# Mutating a minibinder against a glutamine ABC transporter ATP-binding protein

The target is a Burkholderiaceae protein annotated as a glutamine ABC transporter ATP-binding protein, possibly just one domain of it.

Target sequence: MLISLTAYGADLARRDGQAALARIAAAAGADGVEYRGELQRGHRDEVSEQRAVAEQHGLSVVWSSPEGLWSETGSLDAAALDRAFTTALAIGASRVKMSLGGYREGIELEGLLPWLEHEGIELVVENDQTASAGTAPPLRDFFARATAFGKTVPMTFDMGNWHWTGEDPLDAAQVFASQVGYVHCKGVLRTPAKWIAVPLDQSAAPWRSVLRRLPADVARALEFPLQGEDLVQVTRNHVELLRSVEIPA

The binder has 67 residues and starts from this sequence: MFEDVEFKKMTADEVLEFLEKLLEDPDSEFEKEDIENFMEQIKKHKFDEFDFENSWLFSYLKRRALR

Modelled complex:
Amino acid sequence: MLISLTAYGADLARRDGQAALARIAAAAGADGVEYRGELQRGHRDEVSEQRAVAEQHGLSVVWSSPEGLWSETGSLDAAALDRAFTTALAIGASRVKMSLGGYREGIELEGLLPWLEHEGIELVVENDQTASAGTAPPLRDFFARATAFGKTVPMTFDMGNWHWTGEDPLDAAQVFASQVGYVHCKGVLRTPAKWIAVPLDQSAAPWRSVLRRLPADVARALEFPLQGEDLVQVTRNHVELLRSVEIPA
Amino acid sequence: MFEDVEFKKMTADEVLEFLEKLLEDPDSEFEKEDIENFMEQIKKHKFDEFDFENSWLFSYLKRRALR
């Protein structure tokens, strides 16, 4: 069970830093953390501190890059991949999480191969809230083409993001289950104007029914607002809720 | 998706009756706990009429159940 550290909010991450938030996750009984590139403060020792905290507490690490695999013009963003994998190595991450970005159906995947063959760090691909990187057609095309290369690229299945792109999360779970290697657990509510992310116990979506369709033995991360006076206890309560979900053998 | 006039006219008791039938359906696509949680929120909040958040979830559950 991981905590995606955006769960504590940007204000707290900027004030205290993600290393301090990782300590909260560890005290709450999490098995790992997802460090967020968009929440870095940019000071000299930040990455080494983040690595040290994860090692001290036995936390697994996922590095989440805010950059997409393909640019808006449809070119592979090799520089973004280099930055993400360089940081992942330095922070002690076993996985890099990125979205497709400006992917187009039928794009040749050969240029991605050096990162797909990386020794020690696994690329995981997330459905985001955009049409090009969060709807079924481009994601189906990407994973099918990767399989045709003989590569099993794990999907990060974000159960909440489907609502932003108009996809049915139960249909998406059925379609993508064989690709999923990491699950982002996010509750959602629909307001008159927009979708908002909420804790799972406040969700309007059938998130247990989604999890039932996904692999039982893959990593799960909490990526919803964790707020309150006792963040350790709030985090522990939601970790226990998600652990209580029975998944059939 | 919110613009289903049908949901704006349903009472909480009418919604609960449908959900109870769905909860007992052995062929349901939904985990019972998802349905039970939604029923508990309706009962707990004592809605006179269905609100926007609940109308989306009910519409979704109903559409899937009738597929």
């Amino acid at each position: 069970m991981l905590i995606s550290l955006t769960a504590y909010g940007a204000d707290l991450a900027r004030r205290d830093g993600q290393a301090a938030l990782a300590r909260i996750a560890a005290a709450a009984g999490a098995d790992g953390v997802e460090y967020r590139g968009e929440l870095q403060r940019g000071h000299r020792d930040e990455v080494s501190e983040q690595r040290a905290v994860a090692e001290q507490h036995g936390l697994s690490v996922v590095w989440s890059s805010p950059e997409g695999l393909w640019s808006e013009t449809g070119s592979l963003d090799a520089a973004a991949l280099d930055r993400a994998f360089t940081t992942a190595l330095a922070i002690g991450a076993s996985r890099v999480k990125m979205s497709l970005g400006g992917y187009r159906e039928g794009i040749e995947l050969e240029g991605l191969l050096p990162w797909l063959e990386h020794e020690g760090i696994e690329l995981v691909v997330e459905n985001d809230q955009t049409a090009s990187a969060g709807t079924a057609p481009p994601l189906r095309d990407f994973f099918a083409r990767a399989t045709a290369f003989g590569k099993t690229v794990p999907m990060t299945f974000d159960m909440g993001n489907w609502h932003w792109t108009g996809e049915d999360p139960l249909d998406a779970a059925q379609v993508f289950a064989s690709q999923v290697g990491y699950v982002h657990c996010k509750g959602v509510l629909r307001t008159p104007a927009k979708w908002i992310a909420v804790p799972l116990d406040q969700s309007a979506a059938p998130w247990r029914s989604v999890l039932r369709r996904l692999p039982a033995d893959v990593a799960r991360a909490l990526e919803f607002p964790l707020q309150g006076e006792d963040l350790v206890q709030v985090t522990r309560n939601h970790v226990e809720l998600l652990r209580s979900v029975e998944i059939p053998a | 998706m919110f613009e289903d006039v049908e949901f704006k006219k349903m009472t909480a008791d009418e919604v609960l009756e449908f959900l109870e039938k769905l909860l007992e359906d052995p062929d349901s696509e939904f985990e019972k706990e998802d349905i039970e949680n939604f029923m508990e929120q309706i009962k707990k909040h004592k809605f006179d009429e269905f609100d926007f958040e609940n109308s989306w979830l009910f519409s979704y559950l109903k559409r899937r159940a009738l597929r």

The site spans helices, strands and loops between target His163 and Arg213, so residues numbered above 67 always belong to the target. All structures and binding outcomes here are computed predictions, not measurements. Each trial mutates the reference, the best design so far, which is initially the starting binder.

## Trial 1: D34E+R64M

Problem: Weaker or stronger, in prediction: the binder with D34E+R64M?

Solution: Much weaker, with no reliable pose. Binder Asp34, in helix 3, hydrogen-bonds to the backbone of target Arg208 and Ser209, while Arg64, in helix 4, forms salt bridges with Asp168 and Asp171. The longer glutamate may overshoot the backbone, and methionine cannot pair with acids. Either could be responsible.

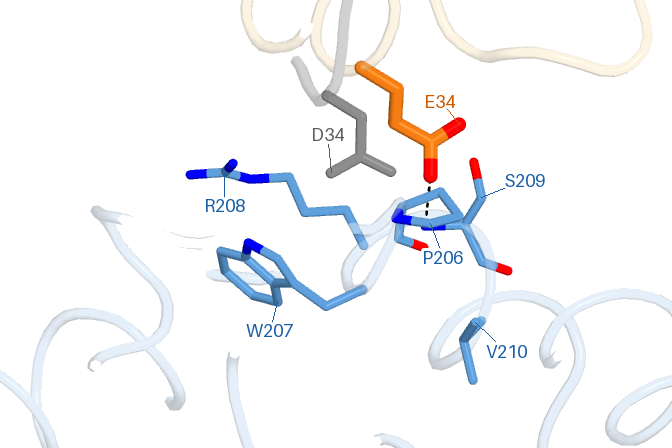
D34E beside target Pro206 to Val210, with the old side chain gray, the new one orange and target residues blue. Dashes in these pictures mark polar contacts in a single prediction; the text goes by what most predictions agree on, which may be fewer bonds.

## Trial 2: F2Y+E33Q+R64L

Problem: Suppose F2Y+E33Q+R64L were present. Would predicted binding be poorer?

Solution: Yes, poorer. Binder position 2 loses a glancing contact with target Arg190, and Gln33 keeps its packing on Arg208 while adding a hydrogen bond. Leu64 forfeits the salt bridges to Asp168 and Asp171, plausibly the main cost.

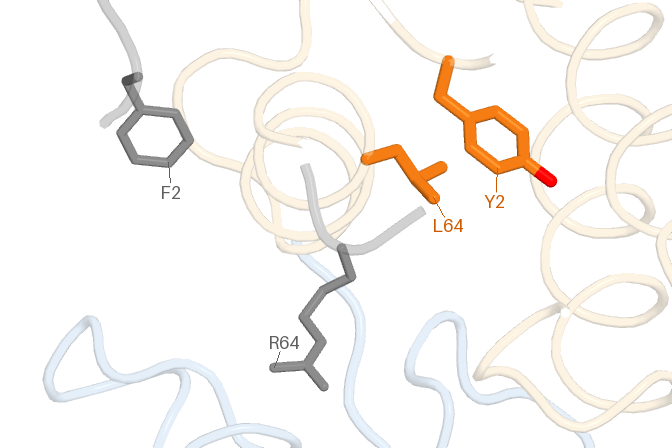
F2Y and R64L, with the old binder overlaid on the new pose and no target residue near enough to draw.

## Trial 3: F30L+S59F

Problem: Does F30L+S59F hurt predicted binding?

Solution: No, it helps, and this becomes the reference. Binder loop residue Leu30 keeps target Leu170 but lets go of Pro206. In helix 4, where Ser59 makes no lasting contact, Phe59 lies against the target's Gly166–Asp168 loop. Binder Trp56 also gains Pro169 and Leu170. The added packing may explain the benefit, though neither mutation is tested alone.

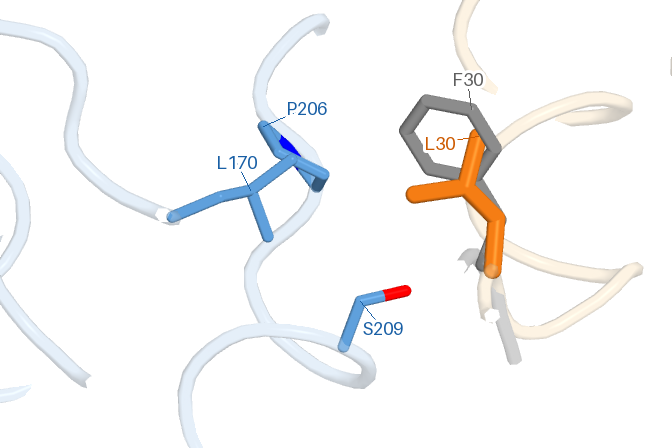
F30L with target Leu170, Pro206 and Ser209.

## Trial 4: D34S+R63K

Problem: Is the D34S+R63K variant predicted to bind more strongly or more weakly than the reference?

Solution: Far more weakly, and no pose is convincing. Binder Asp34 bonds to the backbone of target Trp207, Arg208 and Ser209, and Arg63, in helix 4, pairs with Asp168. Lysine keeps its position's charge, whereas serine gives up both charge and reach. Together with trial 1, this suggests that position 34 needs aspartate's particular geometry.

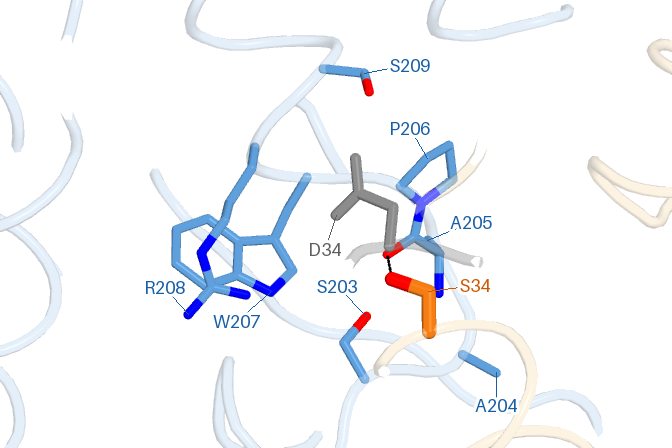
D34S with target Ser203 to Ser209.

## Trial 5: F38R+F59R

Problem: Weaker or stronger, as modelled: the binder with F38R+F59R?

Solution: Much weaker. Binder Arg38, in helix 3, still packs on target Ala204, though a charge may suit that nonpolar spot poorly. Arg59 trades the ring's broad packing for a hydrogen bond to the Glu167 backbone, apparently a poor exchange.

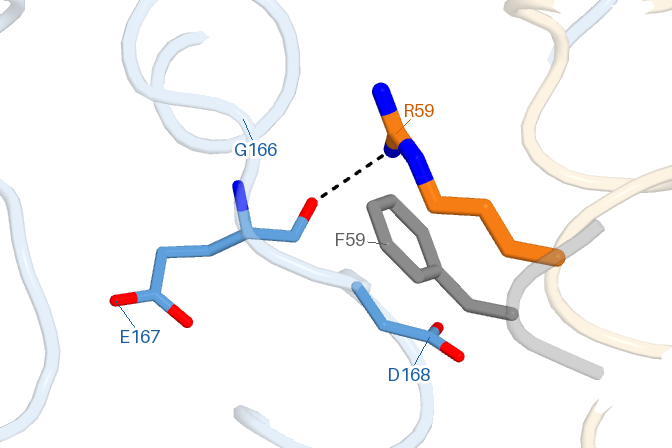
F59R with target Gly166, Glu167 and Asp168.

## Trial 6: F47E+F59V

Problem: Suppose F47E+F59V were present. Would the binder be expected to bind less well?

Solution: Yes, less well. Binder loop residue Phe47 rests on target Pro192, a typical ring-on-proline contact that glutamate loses. Val59 only grazes Gly166, probably being too short to cover the loop. New backbone hydrogen bonds elsewhere do not seem to compensate.

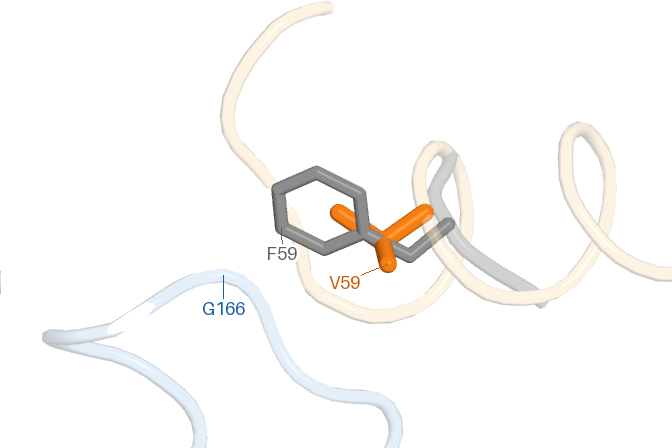
F59V near target Gly166, with the old binder overlaid on the new pose.

## Trial 7: F47L+F59V+R63F

Problem: Does F47L+F59V+R63F hurt computed binding?

Solution: Yes, badly. Binder Leu47 and Val59 are nonpolar, yet neither keeps a stable hold on the target. Phe63 packs on target Asp171 but gives up the salt bridge to Asp168. That may explain a steeper drop than in trial 6, although position 47 differs too.

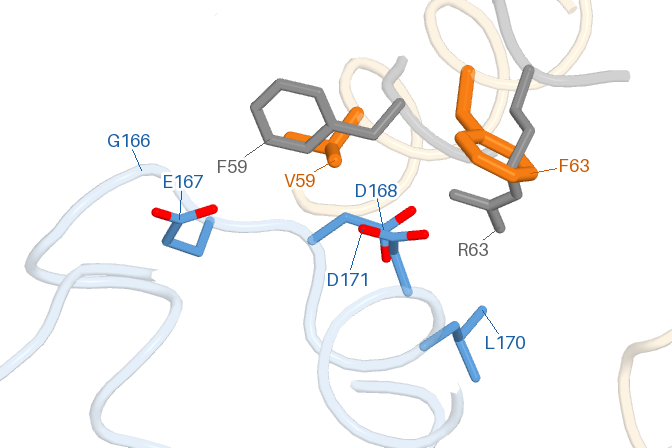
R63F and F59V with target Gly166, Glu167, Asp168, Leu170 and Asp171.

## Trial 8: D51E+R63F

Problem: Is the D51E+R63F variant a stronger or weaker predicted binder than the reference?

Solution: Far weaker. Binder loop residue 51 loses its salt bridge to target Arg190 despite keeping its charge, Phe63 loses the one to Asp168, and the pose moves. Both R63F variants fare badly, suggesting that this acidic patch prefers a positive partner.

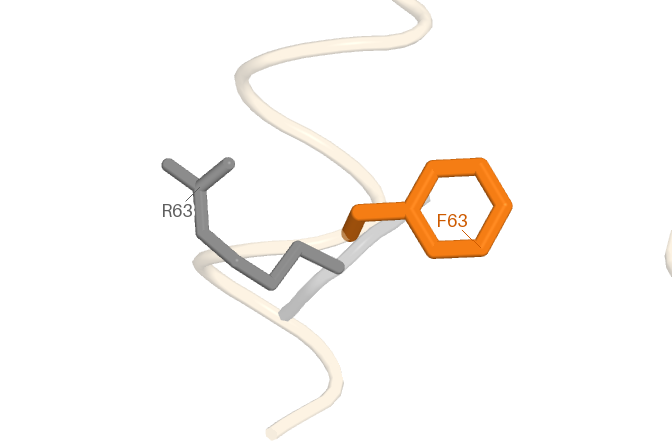
R63F, with the old binder overlaid on the new pose and no target residue within drawing range.

## Trial 9: F38M+F47V+F59K

Problem: Weaker or stronger, in prediction: the binder with F38M+F47V+F59K?

Solution: Neither, so the reference stays. Binder Met38 just brushes target Ala204, and Val47 loses Pro192. Lys59, however, packs along Glu167 and Asp168, where its long chain and positive charge may stand in for the ring, and binder Tyr60 gains Leu170. Phe47 is evidently dispensable in this combination.

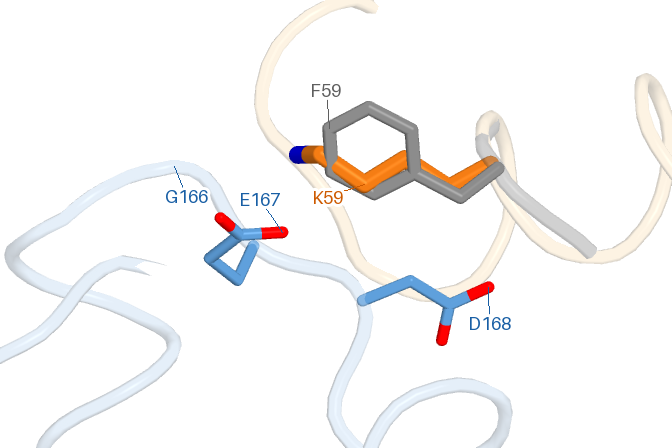
F59K with target Gly166, Glu167 and Asp168.

## Trial 10: L30F+F38M+F59Y

Problem: Suppose L30F+F38M+F59Y were present. Would modelled binding be poorer?

Solution: Yes, much poorer. Binder Phe30 and Met38 both add packing on target Pro206, but the pose shifts and Tyr59 leaves the Gly166–Asp168 loop. Met38 is tolerated in trial 9, so suspicion falls on the bulkier residue at 30, the added hydroxyl at 59, or the combination.

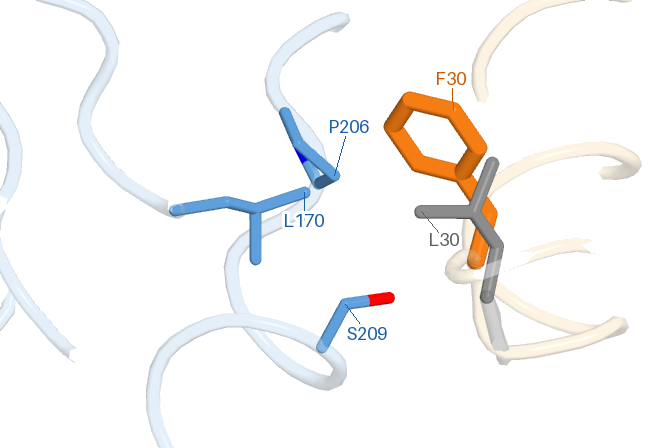
L30F with target Leu170, Pro206 and Ser209.

## Trial 11: E3K+N37Q

Problem: Does E3K+N37Q hurt predicted binding?

Solution: No, it helps, and both mutations enter the reference. Binder Asn37, in helix 3, only skims target Ser203 and Trp207. One carbon longer, Gln37 hydrogen-bonds to Arg208 and the backbone of Leu200 and Ser203, and packs on Asp201. Binder Asp34 swaps its Trp207 bond for a salt bridge with Arg208. Position 3 has no lasting contact either way, making glutamine's reach the likelier cause.

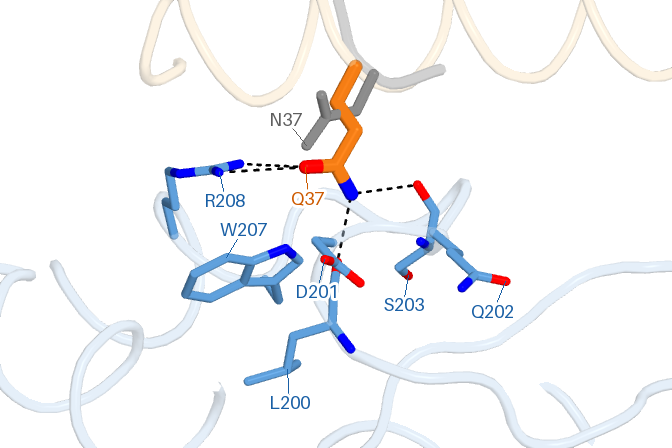
N37Q with target Leu200 to Ser203, Trp207 and Arg208.

## Trial 12: F18I+F38T+E49L

Problem: Is the F18I+F38T+E49L variant expected to be stronger or weaker than the reference?

Solution: Stronger, and it becomes the new reference. Binder position 18, in helix 2, stays off the interface, and the smaller Thr38 still packs on target Ala204. In the binder's loop, Leu49 packs on Arg190 where glutamate has no stable contact, while Phe47 gains Thr191 and Phe50 gains Pro192. A snugger fit along this target strand may underlie the gain.

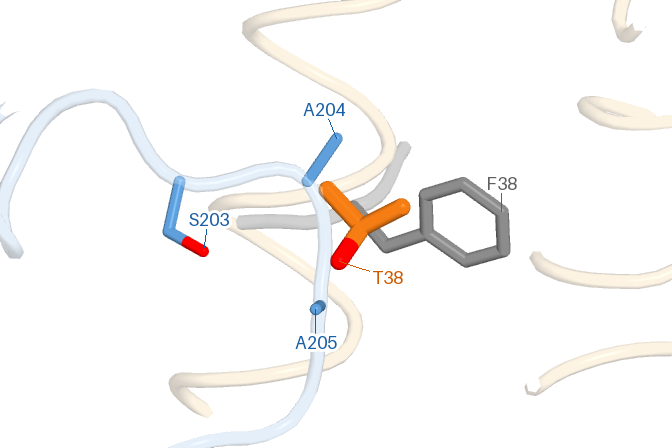
F38T with target Ser203, Ala204 and Ala205.

## Trial 13: E31F+F50R

Problem: Weaker or stronger, as computed: the binder with E31F+F50R?

Solution: Much weaker, with no trustworthy pose. Binder loop residue Glu31 forms a salt bridge with target Arg212 and packs among Arg208, Ser209 and Arg212. Phenylalanine cannot balance those charges. Arg50 replaces the ring on Pro192 and puts a positive charge near Arg190, so both mutations may contribute.

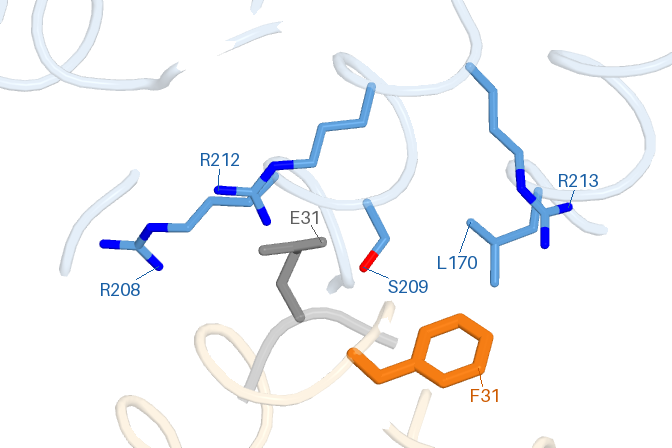
E31F with target Leu170, Arg208, Ser209, Arg212 and Arg213.

## Trial 14: Q37N+F47V+F59K

Problem: Suppose Q37N+F47V+F59K were present. Would predicted binding suffer?

Solution: Yes, it is poorer. Binder Asn37 loses glutamine's hydrogen bonds, Val47 loses target Thr191 and Pro192, and Leu49 slips off Arg190. Lys59 still covers Gly166–Asp168. Since F47V and F59K are tolerated in trial 9, shortening residue 37 is the leading suspect, though the reference has since changed.

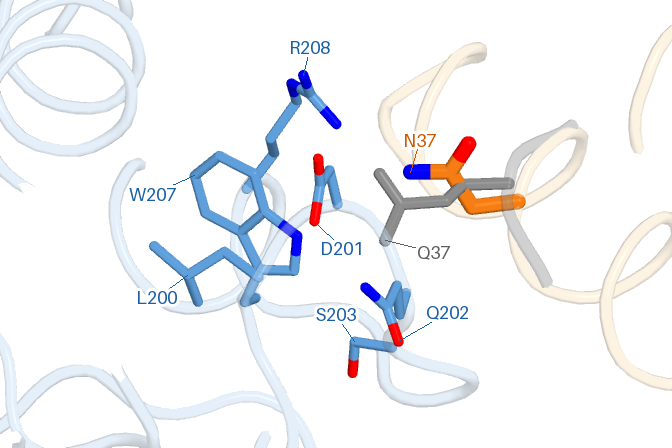
Q37N with target Leu200 to Ser203, Trp207 and Arg208.

## Trial 15: E29I+W56M

Problem: Does E29I+W56M hurt modelled binding?

Solution: Yes, severely. Binder loop residue 29 keeps its hydrogen bond to target Arg213, which uses the binder's backbone. Trp56, in helix 4, packs on His163, Pro169, Ala205 and Pro206 and bonds to the Ala204 backbone. Methionine retains only Pro206, so losing the broad indole ring and its hydrogen-bond donor is the likely cause.

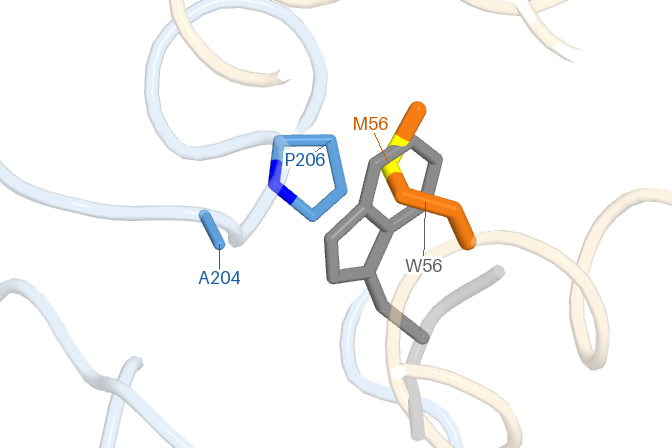
W56M with target Ala204 and Pro206, with the old binder overlaid on the new pose.

## The final design

The best design comes from trial 12 and carries E3K+F18I+F30L+N37Q+F38T+E49L+S59F. It is predicted to bind far better than the starting binder, with a confidently modelled interface.

Final sequence: MFKDVEFKKMTADEVLEILEKLLEDPDSELEKEDIEQTMEQIKKHKFDLFDFENSWLFFYLKRRALR

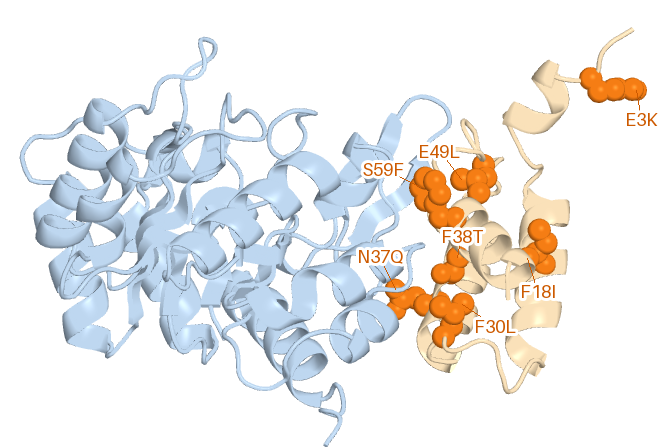
The final complex, with the target pale blue, the binder pale orange and side chains changed from the start as orange spheres.

## What this target wants

Every trial combines mutations, so preferences at single positions are inferences. The predictions favor binder Glu31 and Asp34 against the target's basic Arg208–Arg212 stretch, with Gln37 reaching the Leu200 and Ser203 backbone. At the acidic Asp168 and Asp171, they favor arginine, supplied by position 63 in the final design.

For packing, they favor binder Trp56 among target His163, Pro169 and Pro206, and Phe59 on the Gly166–Asp168 loop, where lysine can be tolerated. Leu30 suits Leu170, Thr38 suffices on Ala204, and Phe47, Leu49 and Phe50 cover Arg190–Pro192.

They argue against replacing Asp34 or Trp56, shortening Gln37, making positions 31, 63 or 64 nonpolar, and placing valine, arginine or tyrosine at 59.